The target was methylated-DNA--protein-cysteine methyltransferase from Alteromonadaceae, a DNA repair protein, and the sequence used may represent a single domain. Its binding site was a helical surface bordered by loops.

Target sequence: MIKSNDFVEYLDSKFGTLEVSADQVGITAIRFVDDQVKLPNKSVFTQQAVAQLDEYFAGKRTHFNLSLNPKGTDFQHQVWRQLVTIGYGKTCSYAAIAKAINNPKAVRAVGAANGRNPLTIVVPCHRVIGSNGKLTGYAWGTSIKAGLLELEKSVV

Starting design, a 63-residue minibinder: MEKATKKDEKELNKLILKIAKEYKKNGRSDEFLKLFREMDKRFGKFGPWKVLPRLVNKMYALQ

Here is the predicted structure of the unmutated complex.
Amino acid sequence: MIKSNDFVEYLDSKFGTLEVSADQVGITAIRFVDDQVKLPNKSVFTQQAVAQLDEYFAGKRTHFNLSLNPKGTDFQHQVWRQLVTIGYGKTCSYAAIAKAINNPKAVRAVGAANGRNPLTIVVPCHRVIGSNGKLTGYAWGTSIKAGLLELEKSVV
Amino acid sequence: MEKATKKDEKELNKLILKIAKEYKKNGRSDEFLKLFREMDKRFGKFGPWKVLPRLVNKMYALQ
Repeated sequence: MIKSNDFVEYLDSKFGTLEVSADQVGITAIRFVDDQVKLPNKSVFTQQAVAQLDEYFAGKRTHFNLSLNPKGTDFQHQVWRQLVTIGYGKTCSYAAIAKAINNPKAVRAVGAANGRNPLTIVVPCHRVIGSNGKLTGYAWGTSIKAGLLELEKSVV
Repeated sequence: MEKATKKDEKELNKLILKIAKEYKKNGRSDEFLKLFREMDKRFGKFGPWKVLPRLVNKMYALQ
């Protein structure tokens, strides 16, 4: 079946423009983009995600209630699901995530999976930091990672 | 991806509540993580991204 009706919506934020993509099941990608290269094609899924992301950036939302359908390997899914359990304003080490998926030796692989997170912010890969507190590795740069963490602490 | 039976739904809801209560009491404790892995093992076949939002919503409802 050709998926000719994939959905996309854009949201401007103080950290840049987010592209929100969905299929007929749920959100498939949230990523920062330089340009809006696709013609918007809204669905209930993209509308819900954009609304909740707006609330998050305004400091009014601490968790997301969205239908998600990211693609990935079983290992990537294990990592990403664990990321969702890291609370708003809290952080966790890469080693702690490796332990959480019962694969404590897989710290580098966890880092790689964290960096390939297709659903930025909603799956909070920015909340994973080095054991020494360093903001190492983030698909969208450490400046945005620091900004997201700062936003989450400003609500306290 | 499989559809859950009424028995599966009852067992899943019971496990979700247990996980959310552990989270409220002790955060991301070793017991929380063990129960989370049990949920993934037993109920991930119903769509791993379908089950997780139900848990997260319960975790926040118990705050």

All structures and outcomes described here were computed, not measured.

In the starting complex, binder helix 2 laid Phe36 against target Arg81, Gln82 and Thr85, while binder Asp40 formed a salt bridge with that arginine. From binder helix 3, Trp49 reached a largely hydrophobic patch that included target Leu68, Pro70, Trp80 and Val123. Each mutant was made from the best design so far, called the incumbent, and compared with it.

When introduced together, Tyr23Arg, Phe36Leu, Lys50Ala and Asn57Gln were predicted to impair binding severely. Arg23, in binder helix 1, gained a hydrogen bond to the backbone of target Thr85, and binder position 57 moved its hydrogen bond from target Asn65 to the backbone of Phe64. Binder Leu36 kept contact with target Thr85 but lost Arg81 and Gln82, while binder position 50 had no stable partner before or after. This mutant alone could not show which mutation was responsible, and it was discarded.

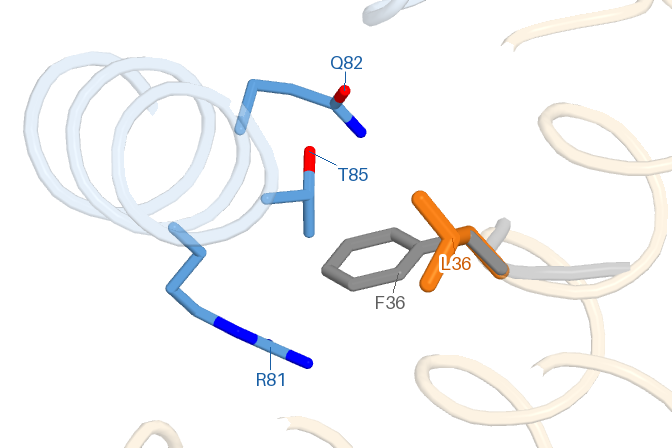
Phe36Leu beside target Arg81, Gln82 and Thr85, with the old side chain in gray, the new one in orange and target residues in blue. The close-ups each come from a single predicted structure, whose polar contacts are dashed; the text goes by what most predictions agree on, which may be fewer bonds.

Phe36Leu alone was computed to be highly unfavorable for binding. The phenylalanine ring had spanned target Arg81, Gln82 and Thr85, whereas leucine only grazed the last two. Binder Arg28, in a loop, also stopped packing against target Thr85. Although both side chains are hydrophobic, the smaller, branched leucine probably could not cover the surface that the flat ring had covered. The starting design remained the incumbent.

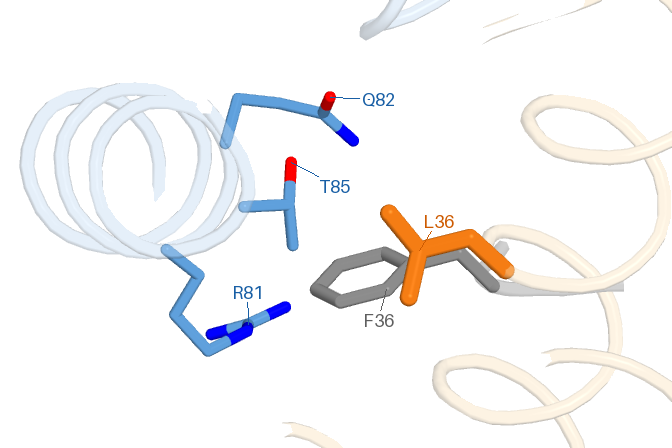
Phe36Leu beside target Arg81, Gln82 and Thr85.

For Tyr23Leu, the prediction was a large loss of affinity, and the mutant was set aside. The tyrosine in helix 1 had only brushed target Thr85 and Gly87, yet without it the binder could not be placed reliably on the target. Such faint contacts did not explain the loss, although the tyrosine may have supported the binder's own fold.

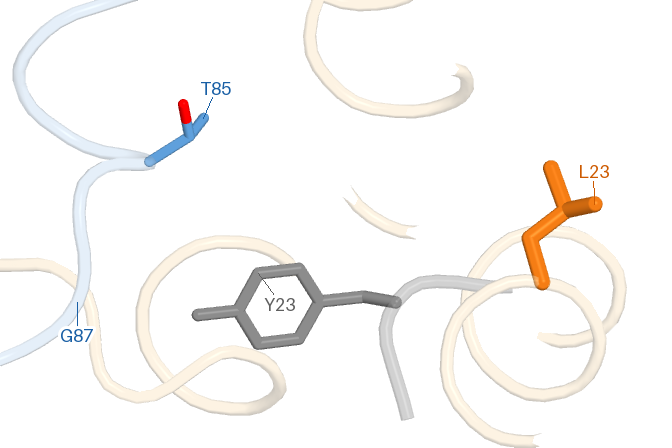
Tyr23Leu near target Thr85 and Gly87, with the mutant laid onto the incumbent's pose.

Carrying Asp40Phe, the binder was essentially unchanged in predicted binding, and the incumbent stayed. The salt bridge to target Arg81 gave way to packing against the same residue. Arginine offers a positive charge to a carboxylate, but also a flat guanidinium group and an aliphatic stem to a ring, so one interaction may have compensated for the other.

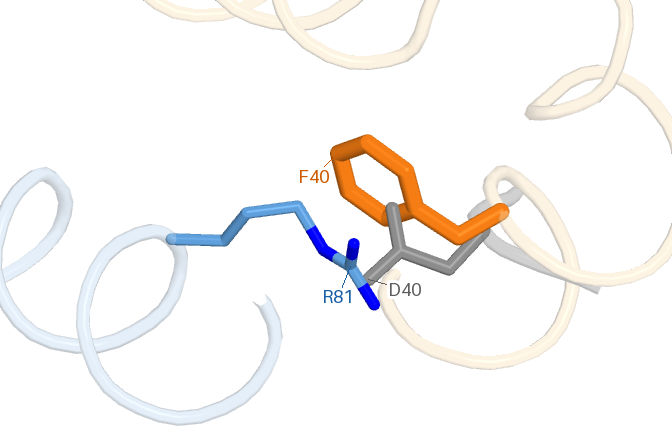
Asp40Phe beside target Arg81.

With Pro48Ala, modelled binding rose. Both residues at this helix 3 position rested against target Arg81, and binder Trp49 lost its packing against target His77, so the contacts offered no clear reason for the gain. Alanine is small, suits helices and lacks proline's backbone restriction, which may have let the helix settle more comfortably. This mutant became the incumbent.

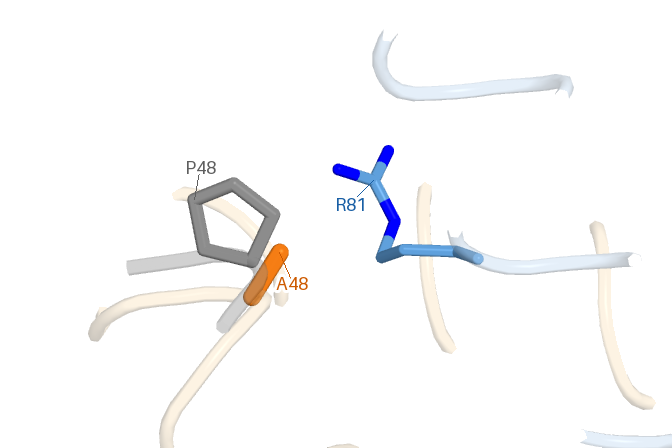
Pro48Ala beside target Arg81.

On the Ala48 background, the Asp40Phe mutant was predicted to bind about as strongly as the incumbent. The aspartate had both packed against target Arg81 and paired with its charge. Phenylalanine kept only the packing, and binder Ala48 lost contact with that arginine. The ring apparently made up for these losses without adding more, so it was not adopted.

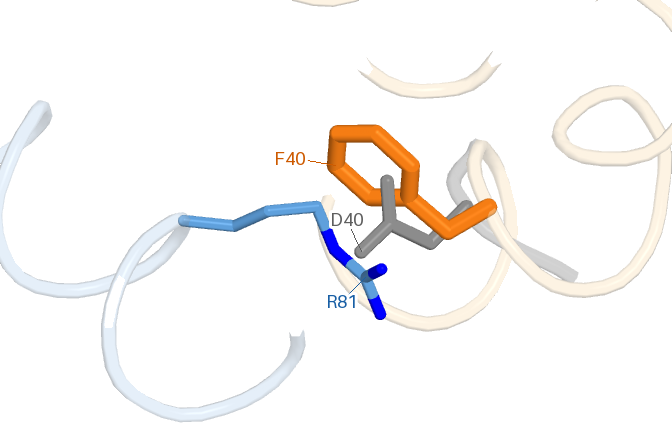
Asp40Phe and target Arg81.

Introducing Phe36Leu into the same incumbent greatly impaired predicted binding. Leucine retained target Thr85 but gave up Arg81 and Gln82. Elsewhere, binder Trp49 regained its packing against target His77, and binder Asn57 added a hydrogen bond to target His63 and packing against Asn65. These additions evidently could not replace the ring, and the mutant was rejected.

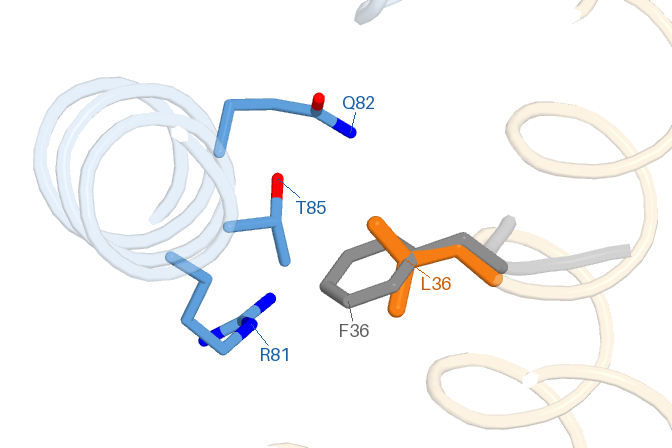
Phe36Leu with target Arg81, Gln82 and Thr85.

The combination of Phe32Asp, Ala48Leu, Leu52Tyr and Asn57Gln was computed to be strongly unfavorable. Binder Asp32, in helix 2, lost the contact that phenylalanine had made with target Thr85. In helix 3, binder Leu48 stayed against target Arg81, and binder Tyr52 kept target Arg81 and Val84 while adding Thr85 and a hydrogen bond to Gln82. Binder Gln57 again bonded to the backbone of target Phe64.

Meanwhile, target Arg81 lost its packing with binder Phe36 and its salt bridge with binder Asp40, and binder Arg37 lost its hydrogen bond to the backbone of target Ala100. Bulkier helix 3 residues may have displaced helix 2, or the new charge may have been poorly tolerated, but the effects could not be separated. None of these mutations was kept.

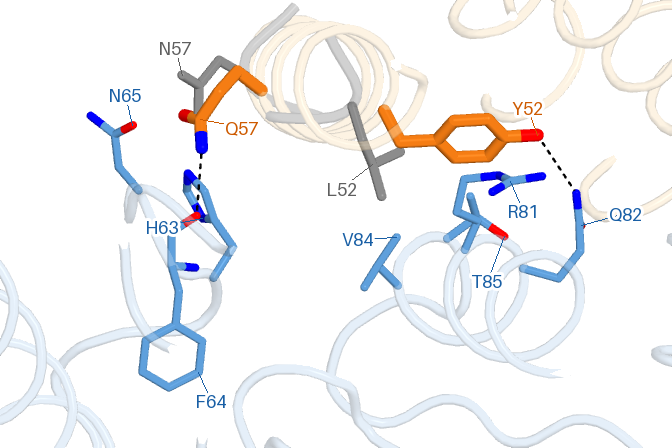
Leu52Tyr and Asn57Gln among target residues including Phe64, Asn65, Arg81, Gln82, Val84 and Thr85.

For Asp8Glu, the prediction was no real difference in affinity. Neither side chain at this helix 1 position made lasting contact with the target, and the charge was conserved, which probably accounted for the neutral result. The incumbent was retained.

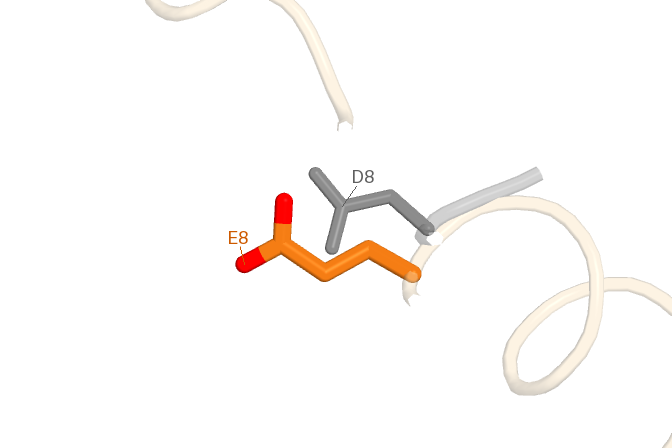
Asp8Glu, with no target residue close enough to be drawn.

Carrying Leu33Phe, the binder improved in predicted binding and became the new incumbent. Like leucine, phenylalanine at this helix 2 position lay against target Ala100. Binder Arg28 gained packing against target Ile86 and lost its hydrogen bond to target Gln82. The gain may have come from a subtle shift in how the binder sat, since position 33 itself acquired no new partner.

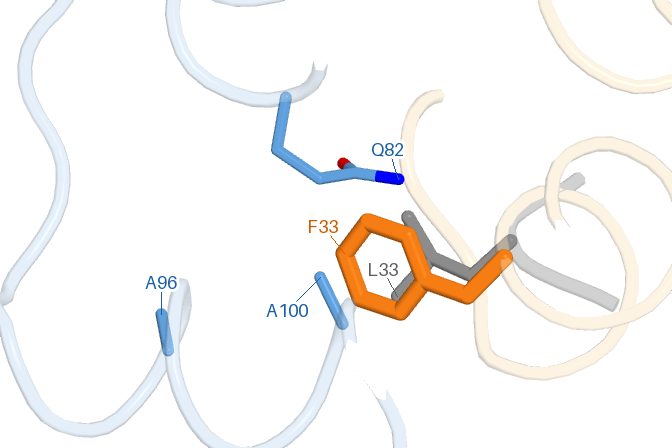
Leu33Phe near target Gln82, Ala96 and Ala100.

When Phe36Leu was tried alongside Phe33, modelled binding dropped sharply. Packing against target Arg81, Gln82 and Thr85 dwindled to glancing contact with the latter two, with no changes elsewhere. A ring one helical turn away thus seemed unable to stand in for binder Phe36, which was retained.

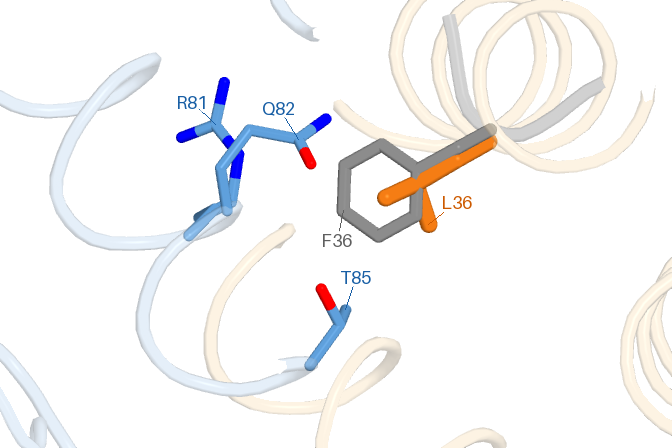
Phe36Leu facing target Arg81, Gln82 and Thr85.

A mutant combining Phe32Trp, Phe33Tyr, Asn57Phe and Tyr60Phe was predicted to bind far more weakly than the incumbent. Binder Trp32 and Tyr33 preserved the contacts with target Thr85 and Ala100, respectively. Binder Phe57, lacking an amide, lost the hydrogen bond to target Asn65 and only skimmed His63. Binder position 60 left target His63 for Thr85 and Gly87, suggesting that the end of helix 3 had shifted. Binder Arg28 gained hydrogen bonds, but it and Arg37 lost packing against target Ile86 and Ile101, respectively. No single mutation could be blamed, and all were dropped.

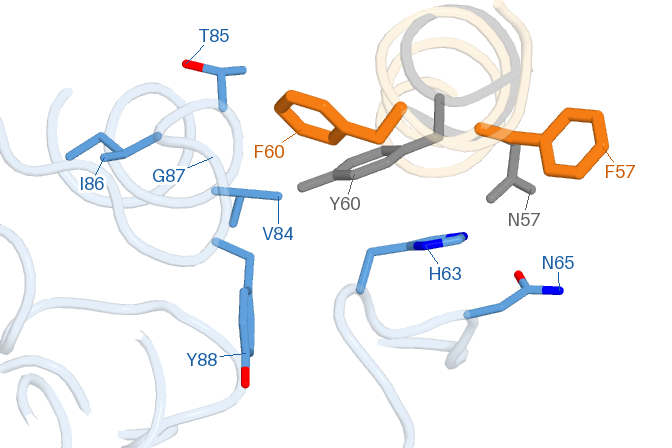
Tyr60Phe and Asn57Phe among target residues including His63, Asn65, Thr85 and Gly87.

When introduced into the Phe33 incumbent, Asp40Phe had no appreciable effect on predicted binding. Ring packing again replaced the salt bridge to target Arg81. Binder Ala48 lost contact with that arginine, while binder Phe33 gained contact with target Gln82. The exchanges appeared to balance, and the incumbent stood.

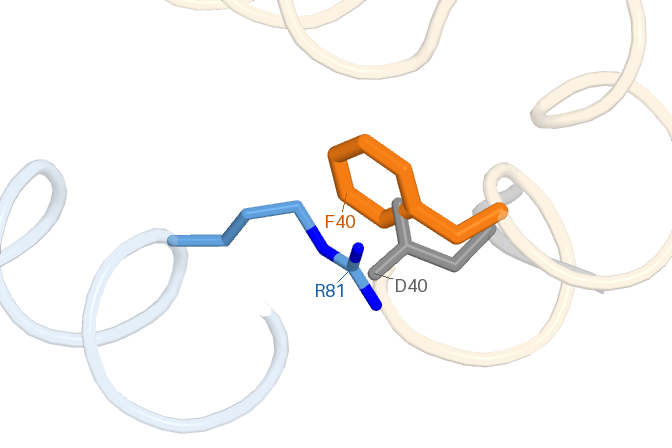
Asp40Phe next to target Arg81.

Ala48Asp was computed to be unfavorable for binding and was not kept. Alanine's packing against target Arg81 was replaced by a backbone hydrogen bond, with no salt bridge despite the opposite charges. Binder Phe46 gained contacts with target Asp74 and Gln78, as did binder Trp49 with target His77. The cost of stripping water from an unpaired carboxylate may have outweighed these gains.

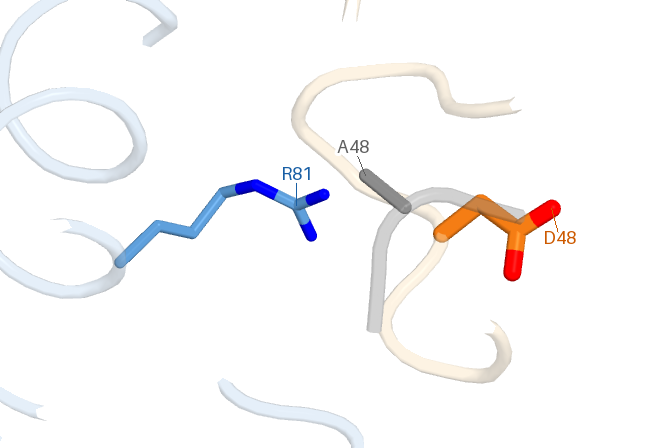
Ala48Asp beside target Arg81.

For Asp8Glu, Phe33Asn, Asp40Gln and Pro53Ala together, the prediction was a gain in affinity. Binder Glu8 remained away from the interface, and binder Asn33 still lay against target Ala100, suggesting that this contact did not require a ring. Binder Gln40 replaced the salt bridge to target Arg81 with a hydrogen bond and packing, and binder Arg28 recovered its hydrogen bond to target Gln82.

Binder Pro53 had lightly touched target Asn65 and Leu66, whereas alanine had no stable partner, but removing a proline may have steadied helix 3. Only Asp8Glu had been tested alone, with a neutral result on an earlier incumbent, so the credit belonged to the set. All four were carried forward.

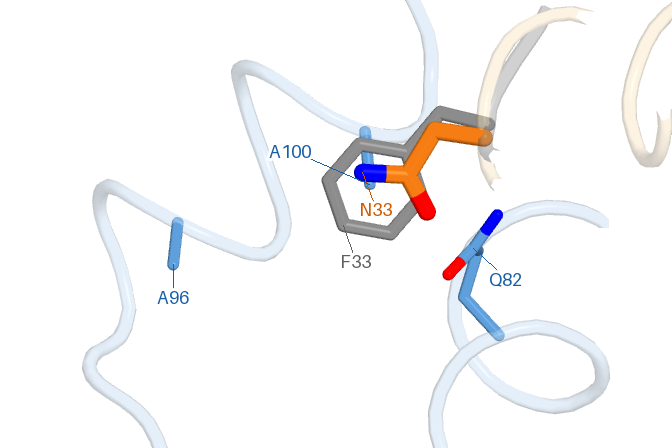
Phe33Asn near target Gln82, Ala96 and Ala100.

Carrying Tyr60Asn, the binder was about level with the incumbent in predicted binding. Asparagine rested against target His63 as tyrosine had, suggesting that this position late in helix 3 could manage without an aromatic ring. The mutation was not adopted.

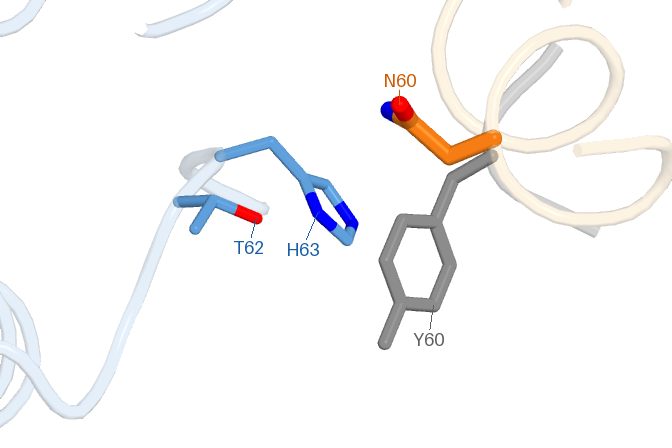
Tyr60Asn beside target Thr62 and His63.

The best design overall therefore differed from the start by Asp8Glu, Leu33Asn, Asp40Gln, Pro48Ala and Pro53Ala. It was predicted to bind far better than the starting design, and its interface was modelled with confidence.

Final sequence: MEKATKKEEKELNKLILKIAKEYKKNGRSDEFNKLFREMQKRFGKFGAWKVLARLVNKMYALQ

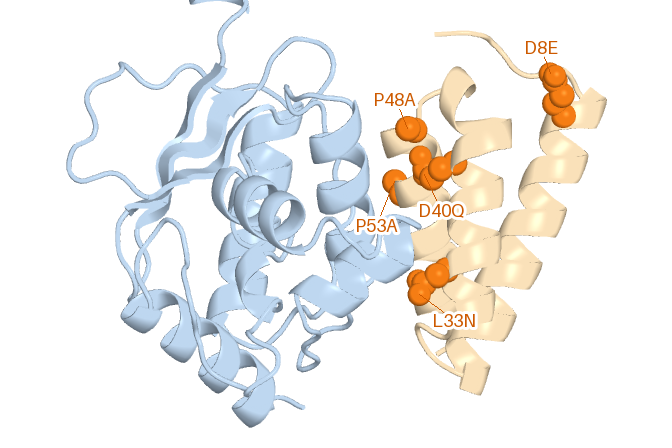
The final complex, with the target in pale blue, the binder in pale orange and the side chains that differ from the start as orange spheres.

Taken together, the predictions favored a binder that covered target Arg81, Gln82 and Thr85 with phenylalanine at position 36. Around target Arg81, they favored a small, uncharged alanine at binder position 48 and accepted aspartate, phenylalanine or glutamine at position 40. At binder position 33, phenylalanine improved on leucine, while asparagine there and alanine at position 53 were supported only as part of a combination. Binder positions 8 and 60 tolerated the single substitutions tried.

The favored interface also retained binder Trp49 in the hydrophobic patch, nonpolar Phe32 and Leu52 beside the target's central helix, and polar contacts from binder Arg28, Asp30, Arg37 and Asn57, although none of these was tested individually. The predictions argued against leucine at binder positions 23 and 36, aspartate at position 48, and the combinations that replaced Phe32 and Asn57 while adding bulk to helix 3.